# Designing an antibody Fv against 5-hydroxyisourate hydrolase

The target is an Actinomycetes 5-hydroxyisourate hydrolase, an enzyme of uric acid breakdown.

Target sequence: MTVSTHVLDSTVGRPATAVGVRLECAGDTVATGRTDADGRIPALPTPLEGVYRLVFDLDGRSGFYPEVVITFRVSDPAAHYHVPLLLSPFAYSTYRGS

The site spans several strands and neighboring loops, and the binder is an antibody Fv.

Starting design: VH: QVQLVQSGAEVKKPGASVKVSCKAFGYTFTNYILHWVRQAPGQGLEWVGWIVPSWDYANYAQKFQGRVTMTRDTSISTAYMELSRLRSDDTAVYYCARERNVSAYLAIWGQGTMVTVSS VL: DIQMTQSPSSVSASVGDRVTIACRASESIGRALNWYQQRPGKAPQLLIYAASSLQSGVPSRFSGSGSGTDFTLTINSLQPEDFATYYCQQYYSTPLTFGGGTKLEIK

The predicted pose of the binder on its target:
């Protein structure tokens, strides 16, 4: 019923704190959050199955990526999904964690 | 028009608590993070914390941890900041401020609430 | 915590002058820096976000520059409404912190 994220600045190997994130579903904002001191948002709600977008506001942090969008599918709305962002100057990666 | 309207001025004695309200108009209250920022007379701005209104999650500056509580009532689009164990150096104008869109920039500010702590 | 140091603390200038205000972070914050204007008796207003981006409705005589630790707000051709106090603020990490302010006064 939730998604978490963790933003890591892999250039310096540190969490990216205070990063604004919004969660969208079907073109609507479902929730917003901001990464804590460990670079984490512990939970954003995913009440329905469907396709969601995590939108990371990186303006001021990344010169190349002012925004990153990670689209993911919720097939089991009772499950928790962990969708982290590993950010580098000219690359990023994500994966489904636990 | 988007605006934030705060509760009126308060005068308190040391050791008391104060609860300041911030009512939102003209936008979907639960879609934006609200911040609280204070300014002592003749001084600069100091960040107190933020609240995520969609589920009552807050983050506070360490200086205020244990004395501040940020809450909200989504049915009336209102955020609250309560500061306990007041002392004279808590005398300040307390502002609520909303992020621009869903970004970390404080674009919409309330008018401020003066809290005076004196014996 | 990231300390933000503004200089000068005050400046006197005339209408039409060019004014530059400096802000220095105690550690690198990339471009995660905002500038606010506060007129006497009023709430602050956002001028510049992400070091150099103008907020909607802000006149083009305002500009911001810098990255890392050193940042500058420049006001070209001062207008009477520009006499106010200016604050920088980092949003790189919590706690969010402001500079001490720069009061811009009419000469």
């Amino acid at each position: 019923m939730t998604v978490s994220t963790h933003v890591l600045d892999s250039t310096v190997g540190r969490p990216a704190t205070a990063v604004g994130v919004r969660l969208e579903c079907a073109g609507d904002t479902v929730a917003t959050g901001r990464t804590d001191a460990d670079g984490r948002i512990p939970a954003l709600p995913t009440p329905l199955e469907g396709v969601y977008r995590l939108v990371f506001d990186l303006d001021g942090r990344s010169g190349f990526y002012p925004e990153v969008v990670i689209t993911f599918r919720v097939s089991d709305p009772a499950a928790h999904y962990h969708v982290p962002l590993l950010l580098s100057p000219f690359a990023y990666s994500t994966y489904r964690g636990s | 028009q988007v605006q934030l309207v705060q509760s009126g001025a308060e005068v308190k004695k040391p050791g008391a608590s104060v609860k300041v309200s911030c009512k939102a108009f003209g936008y979907t209250f639960t879609n934006y993070i609200l911040h609280w920022v204070r300014q002592a007379p003749g001084q600069g701005l100091e960040w107190v914390g933020w609240i995520v209104p969609s589920w009552d999650y807050a983050n506070y500056a360490q200086k205020f941890q244990g004395r501040v509580t940020m809450t909200r009532d989504t049915s009336i689009s209102t955020a609250y900041m309560e500061l306990s164990r007041l002392r004279s150096d808590d005398t300040a104008v307390y502002y609520c401020a909303r992020e621009r869109n869903v970004s970390a920039y404080l674009a919409i500010w309330g008018q401020g609430t003066m809290v005076t702590v004196s014996s | 915590d990231i300390q933000m140091t503004q200089s000068p603390s005050s400046v006197s200038a005339s209408v039409g002058d060019r004014v530059t205000i400096a802000c220095r972070a105690s550690e690198s914050i990339g471009r995660a820096l905002n500038w606010y204007q506060q007129r006497p008796g009023k709430a602050p207003q956002l001028l510049i976000y992400a070091a150099s981006s103008l907020q909607s409705g802000v006149p083009s005589r305002f500009s911001g520059s810098g990255s890392g630790t050193d940042f500058t707000l420049t006001i070209n051709s001062l207008q009477p409404e520009d006499f106010a106090t200016y604050y920088c603020q980092q949003y790189y990490s919590t706690p969010l912190t402001f500079g001490g302010g720069t009061k811009l006064e009419i000469k």

Binder residues carry H: for the heavy chain or L: for the light, and unprefixed residues are the target's. Numbering is sequential along each chain. At the start, the heavy chain meets strand residues including Arg22, Arg34 and Asp57, while the light chain lies against the loop from Asp59 to Arg61.

Every structure and outcome here is computed, and none is measured. Each mutant is compared with its parent, the best design so far.

## 1. H:W55M/L:Y91R

Is H:W55M/L:Y91R deleterious to binding? Yes, it is predicted to be, and the parent stays.

In the parent, H:Trp55 of CDR-H2 rests against Ala43 and Pro45, while L:Tyr91 of CDR-L3 hydrogen-bonds with Arg61 and the Asp59 backbone. The mutant cannot be placed reliably on the target, so its contacts are unknown. Losing either aromatic side chain could be responsible.

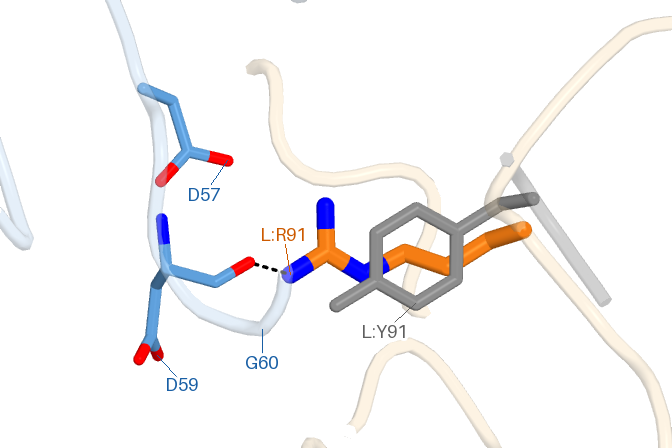
L:Y91R is shown with the old side chain gray, the new one orange, and target Asp57, Asp59 and Gly60 blue. These views use one predicted model apiece and draw its polar contacts as dashes; the text counts only contacts that most of the models share.

## 2. L:G30R

What does L:G30R do to affinity? It raises predicted affinity, and this mutant becomes the parent.

L:Gly30 in CDR-L1 only grazes Gly60. Arginine forms a salt bridge with Asp9 and a hydrogen bond to the Arg61 backbone. The gain probably comes from a long, positive side chain reaching an acidic group that glycine cannot.

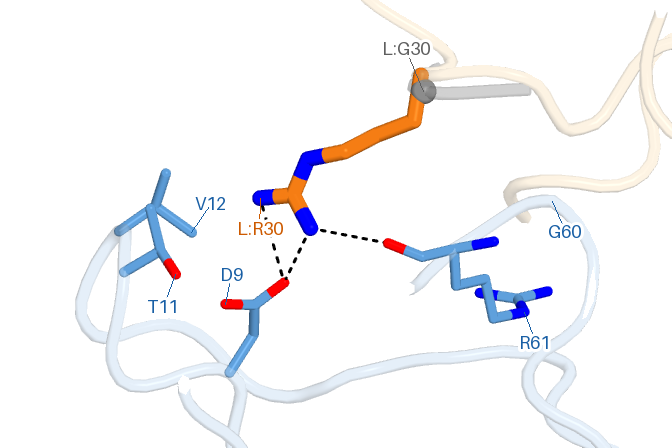
L:G30R is shown with target Asp9, Thr11, Val12, Gly60 and Arg61.

## 3. L:Y92R

Would L:Y92R outcompete the parent for the target? No, it is predicted to lose by a wide margin and is dropped.

L:Tyr92 in CDR-L3 hydrogen-bonds to Arg61 through its own backbone, and the mutant yields no trustworthy arrangement to compare. The ring may support the loop's shape, or another positive charge may be unwelcome near Arg61.

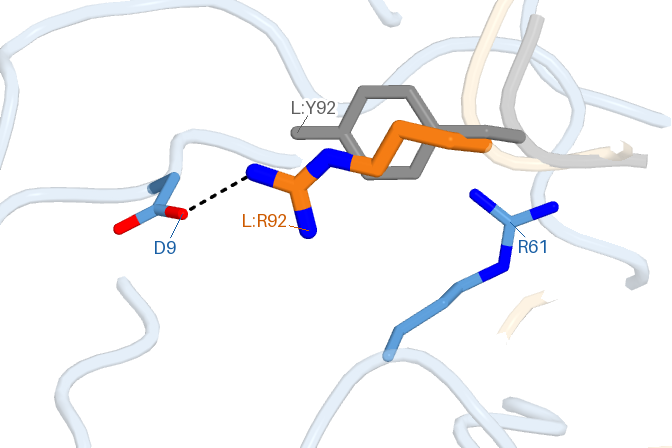
L:Y92R is shown with target Asp9 and Arg61.

## 4. L:L96F

Does L:L96F harm binding? No, it is predicted to be advantageous and is carried forward.

L:Leu96 in CDR-L3 has no consistent target contact, whereas phenylalanine lies against Ala18. Elsewhere, H:Trp50 loses its contact with Ala18, and L:Arg30 settles against Arg61. The larger ring plausibly reaches a nonpolar spot that leucine misses.

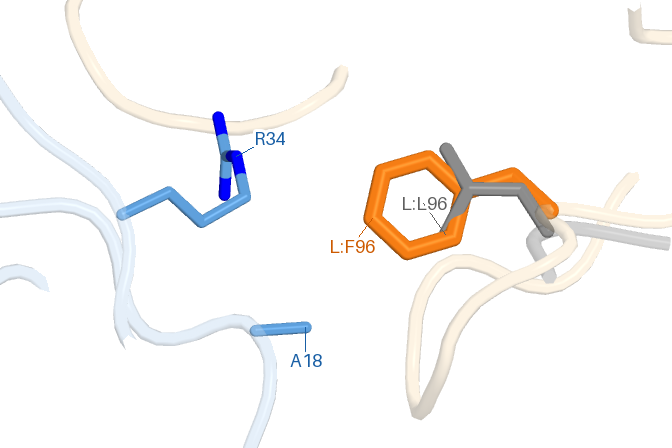
L:L96F is shown with target Ala18 and Arg34.

## 5. L:R31T/L:Y49K

How does L:R31T/L:Y49K affect affinity? Predicted affinity holds steady, so the parent stays.

In CDR-L1, L:Thr31 keeps the backbone-to-backbone bond with Gly60 and trades arginine's packing for another hydrogen bond there. Framework L:Tyr49 only brushes Asp59, and lysine finds no lasting contact. H:Tyr105 also loses its bond to Asp59, so gains and losses may cancel.

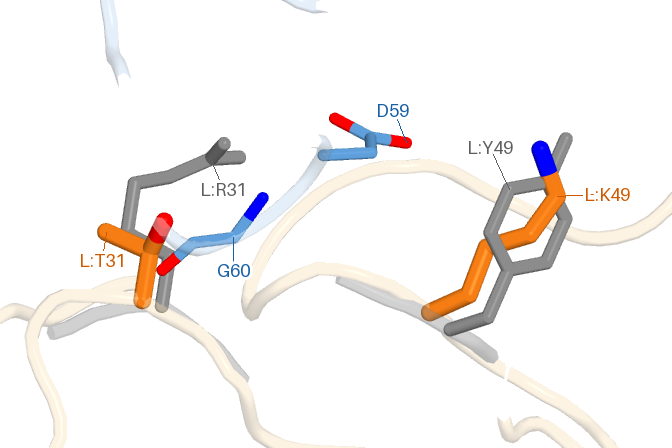
L:R31T/L:Y49K is shown with target Asp59 and Gly60.

## 6. H:I33L/H:Y57H

Would H:I33L/H:Y57H outcompete the parent? Plausibly not; they are modelled as evenly matched, and the parent is retained.

In CDR-H1, H:Leu33 rests on Arg34 as its isomer isoleucine does. H:Tyr57 in CDR-H2 scarcely reaches Asp36, so little seems lost when histidine makes no stable contact.

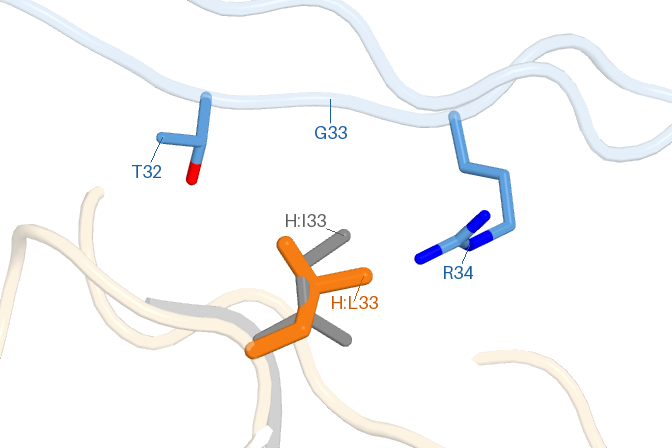
H:I33L is shown with target Thr32, Gly33 and Arg34.

## 7. H:S103Y/L:Y92Q

Is H:S103Y/L:Y92Q deleterious to binding? Yes, the predicted harm is large, and neither substitution is kept.

H:Ser103 in CDR-H3 hydrogen-bonds to Asp57. Tyrosine instead presses against Asp57 and Asp59, probably a poor trade beside carboxylates that favor hydrogen-bond donors. L:Gln92 preserves the backbone bond to Arg61 but lacks a ring, so either substitution could contribute.

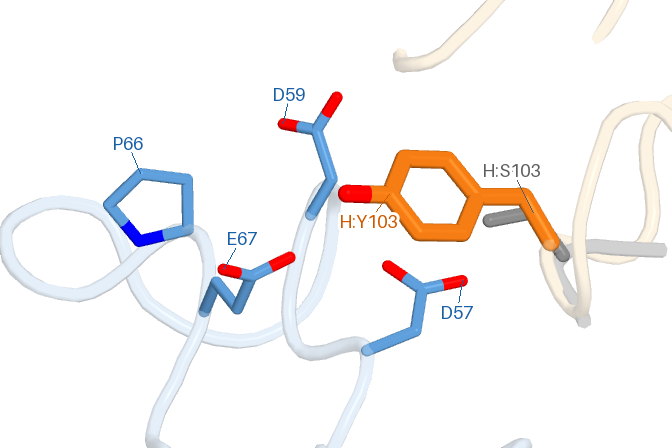
H:S103Y is shown with target Asp57, Asp59, Pro66 and Glu67.

## 8. H:V102T

What does H:V102T do to affinity? Nothing meaningful in the prediction, and the parent stays.

H:Val102 in CDR-H3 nestles against Gly20, Val21, Arg22 and Thr32, with its backbone bonded to Arg34. Threonine loses the Val21 and Thr32 contacts but hydrogen-bonds to Asp57, as the H:Ser103 backbone now does too. Polar gains appear to offset lost packing.

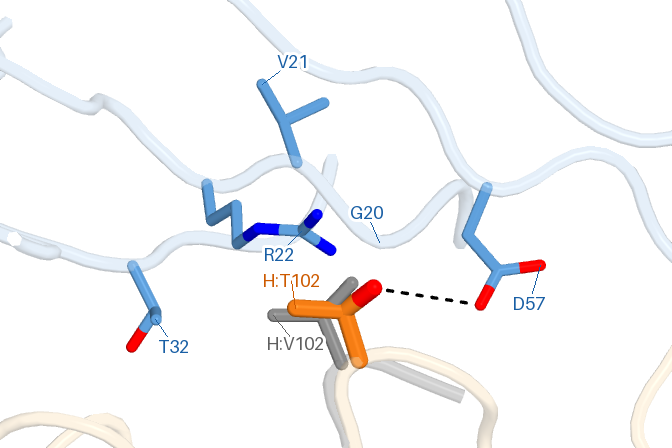
H:V102T is shown with target Gly20, Val21, Arg22, Thr32 and Asp57.

## 9. H:N31S/H:S103Y

Would H:N31S/H:S103Y beat the parent to the target? No, it is expected to lose heavily and is discarded.

In CDR-H1, H:Ser31 exchanges asparagine's contact with Thr29 for a backbone bond to Thr32. H:Tyr103 again touches Asp57 without serine's hydrogen bond, and H:Tyr105 loses its bond to Asp59. Two large losses now implicate H:S103Y, although neither isolates it.

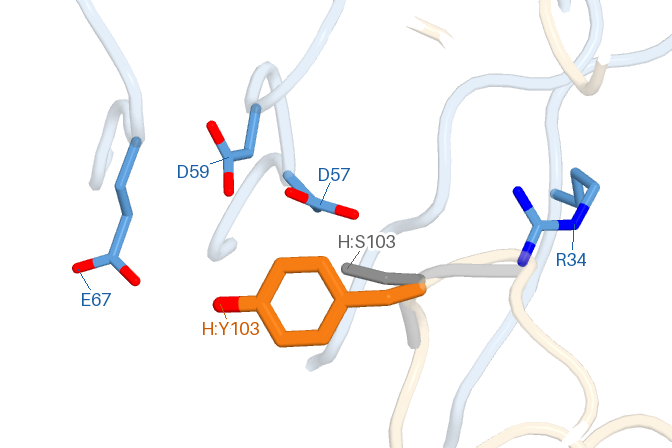
H:S103Y is shown with target Arg34, Asp57, Asp59 and Glu67.

## 10. H:T30L

Is H:T30L harmful to binding? No, it is computed to be neutral, and the parent stands.

Threonine and leucine both merely skim Thr32 from this CDR-H1 position, which seems too peripheral for extra hydrophobic bulk to matter.

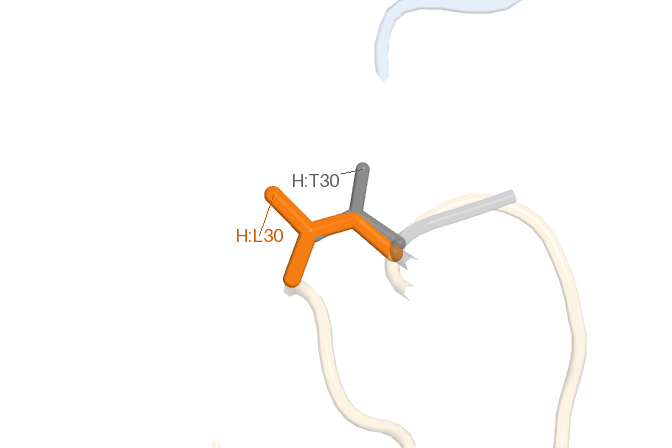
H:T30L is shown with no target residue close enough to draw.

## 11. L:R30G/L:A32S

What does L:R30G/L:A32S do to affinity? It sharply lowers predicted affinity, so the parent stays.

Reverting L:Arg30 to glycine removes its Asp9 salt bridge and Arg61 contacts. Nearby, L:Ser32 keeps alanine's backbone bond with Gly60 and adds one from its hydroxyl. L:Tyr92 gains packing against Arg61, but L:Tyr91 loses its bonds to Asp59 and Arg61. Mutant 2 suggests that the reversion is costly, though serine may share the blame.

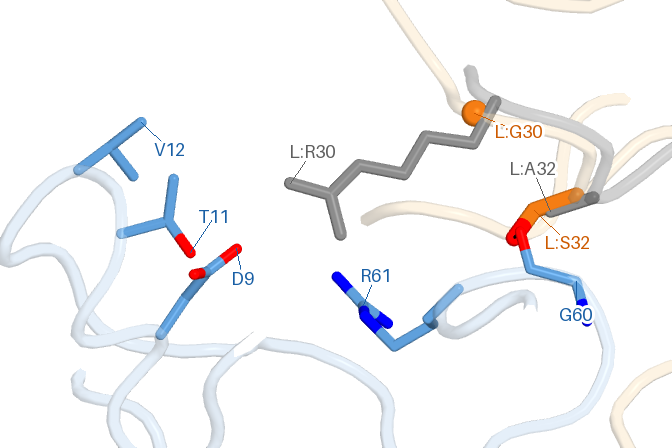
L:R30G/L:A32S is shown with target Asp9, Thr11, Val12, Gly60 and Arg61.

## 12. H:V102I/L:Y92F

Would H:V102I/L:Y92F outcompete the parent? Yes, the prediction suggests it would, and it becomes the new parent.

H:Ile102 keeps valine's contacts with Gly20, Val21, Arg22 and Arg34, gives up Thr32, and reaches Val55 and Asp57. L:Phe92 retains the backbone bond to Arg61, which needs no tyrosine hydroxyl. Isoleucine's extra carbon may fill the strand surface better, but the two effects are not separated.

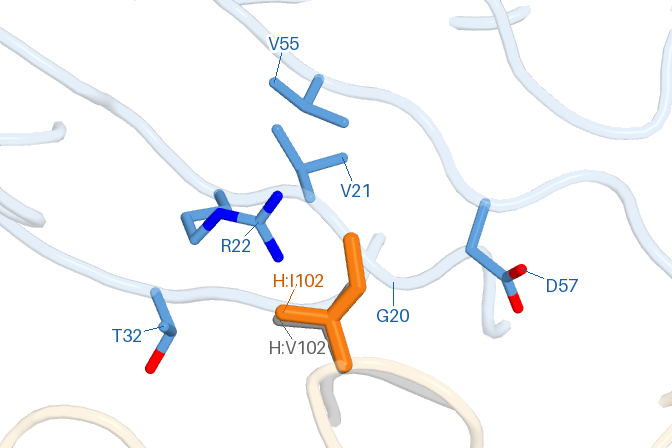
H:V102I is shown with target Gly20, Val21, Arg22, Thr32, Val55 and Asp57.

## 13. H:Y57D/L:S93D

Is H:Y57D/L:S93D deleterious to binding? No, it is predicted to be neutral and is not adopted.

H:Asp57 gives up tyrosine's faint contacts with Arg34 and Asp36. In CDR-L3, L:Ser93 hardly meets Thr17 and Ala18, whereas aspartate hydrogen-bonds to Thr17. L:Phe96 meanwhile loses contact with Arg34, perhaps offsetting that bond.

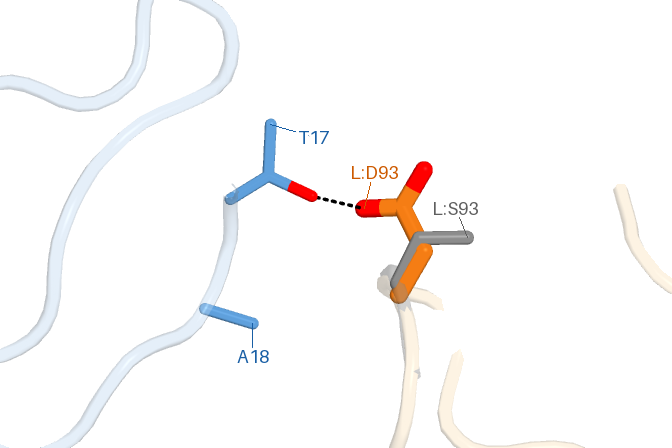
L:S93D is shown with target Thr17 and Ala18.

## 14. H:N31S/H:N101P

How does H:N31S/H:N101P change affinity? It lowers modelled affinity, and the parent is kept.

H:Asn31 leans on Thr29, and H:Asn101 in CDR-H3 hydrogen-bonds to Arg22. Their replacements make only glancing contacts. Proline has no polar side chain to offer Arg22 and may constrain the loop, but the shorter serine could also cost packing.

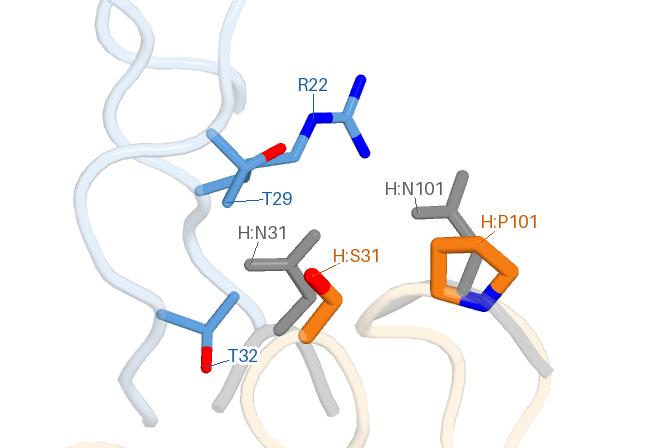
H:N31S/H:N101P is shown with target Arg22, Thr29 and Thr32.

## 15. H:V52S/H:W55I

Would H:V52S/H:W55I outcompete the parent? Yes, it is predicted to, and both substitutions are carried forward.

In CDR-H2, H:Val52 only grazes Thr32 and Gly33, while H:Trp55 in this parent bonds to the Thr32 backbone and touches Ile41. In the mutant, H:Ser52 supplies a bond to that backbone, and H:Ile55 sits against Leu44. The pair may divide tryptophan's polar and nonpolar roles, so neither earns the credit alone.

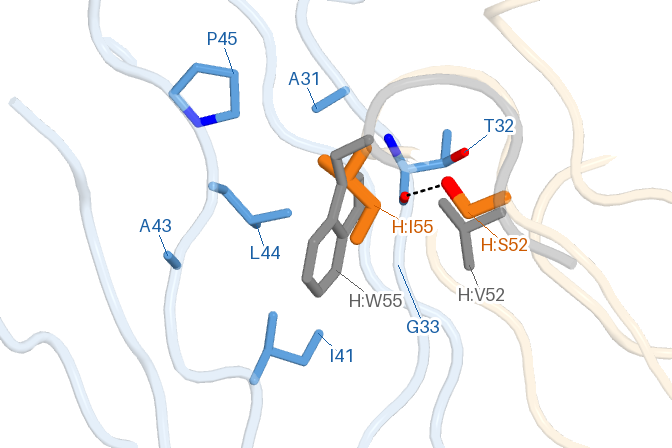
H:V52S/H:W55I is shown with target Ala31, Thr32, Gly33, Ile41, Ala43, Leu44 and Pro45.

## 16. H:I33M/L:S93D

Does H:I33M/L:S93D impair binding? No, its predicted effect is neutral, and the parent stays.

H:Met33 extends isoleucine's Gly33 contact to Thr32 and Arg34, and L:Asp93 again bonds to Thr17. However, L:Tyr91 loses its bond to Arg61, and the positive charges of L:Arg30 and Arg61 draw close. These costs may cancel the added contacts.

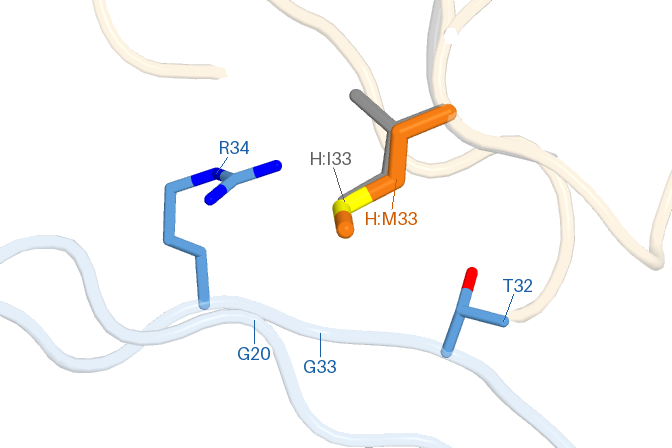
H:I33M is shown with target Gly20, Thr32, Gly33 and Arg34.

## The resulting design

Mutant 15 is the best overall, carrying H:V52S/H:W55I/H:V102I and L:G30R/L:Y92F/L:L96F. It is predicted to bind far better than the starting design, and its interface is modelled with confidence.

Final design: VH: QVQLVQSGAEVKKPGASVKVSCKAFGYTFTNYILHWVRQAPGQGLEWVGWISPSIDYANYAQKFQGRVTMTRDTSISTAYMELSRLRSDDTAVYYCARERNISAYLAIWGQGTMVTVSS VL: DIQMTQSPSSVSASVGDRVTIACRASESIRRALNWYQQRPGKAPQLLIYAASSLQSGVPSRFSGSGSGTDFTLTINSLQPEDFATYYCQQYFSTPFTFGGGTKLEIK

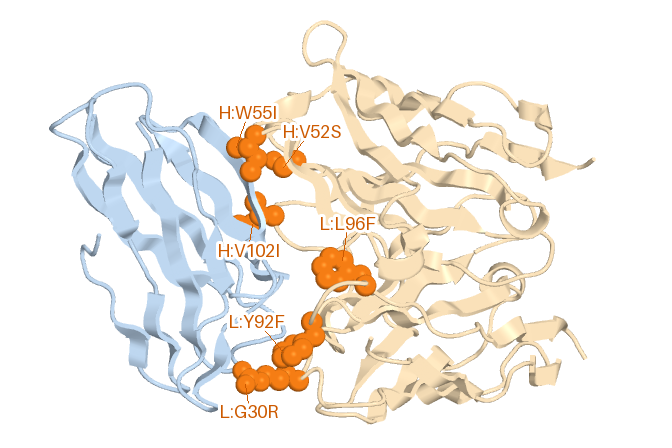
The whole final complex is shown with the target pale blue, the binder pale orange, and side chains that differ from the start as orange spheres.

## What this target wants

On the light chain, the predictions favor L:Arg30 to pair with Asp9 and L:Phe96 to cover Ala18 and Arg34, the two gains traced to single substitutions. L:Arg31, L:Ala32, L:Tyr91 and L:Phe92 hold the Asp59 to Arg61 loop largely through backbone bonds, and both rings seem worth keeping.

On the heavy chain, they favor hydrophobic H:Ile102 against the strands, flanked by small polar residues: H:Asn101 for Arg22 and H:Ser103 for Asp57. H:Ser52 and H:Ile55 together offer a hydroxyl to the Thr32 backbone and a nonpolar surface to Leu44. H:Trp50 and H:Glu99 engage Arg34 through packing and a salt bridge, though neither is varied.

The predictions disfavor glycine at L:30 and arginine at L:92. Paired substitutions also cast suspicion on tyrosine at H:103 and, less clearly, on serine at H:31, proline at H:101, arginine at L:91 and glutamine at L:92. The substitutions tried at the peripheral positions H:30, H:57 and L:93 bring no predicted gain.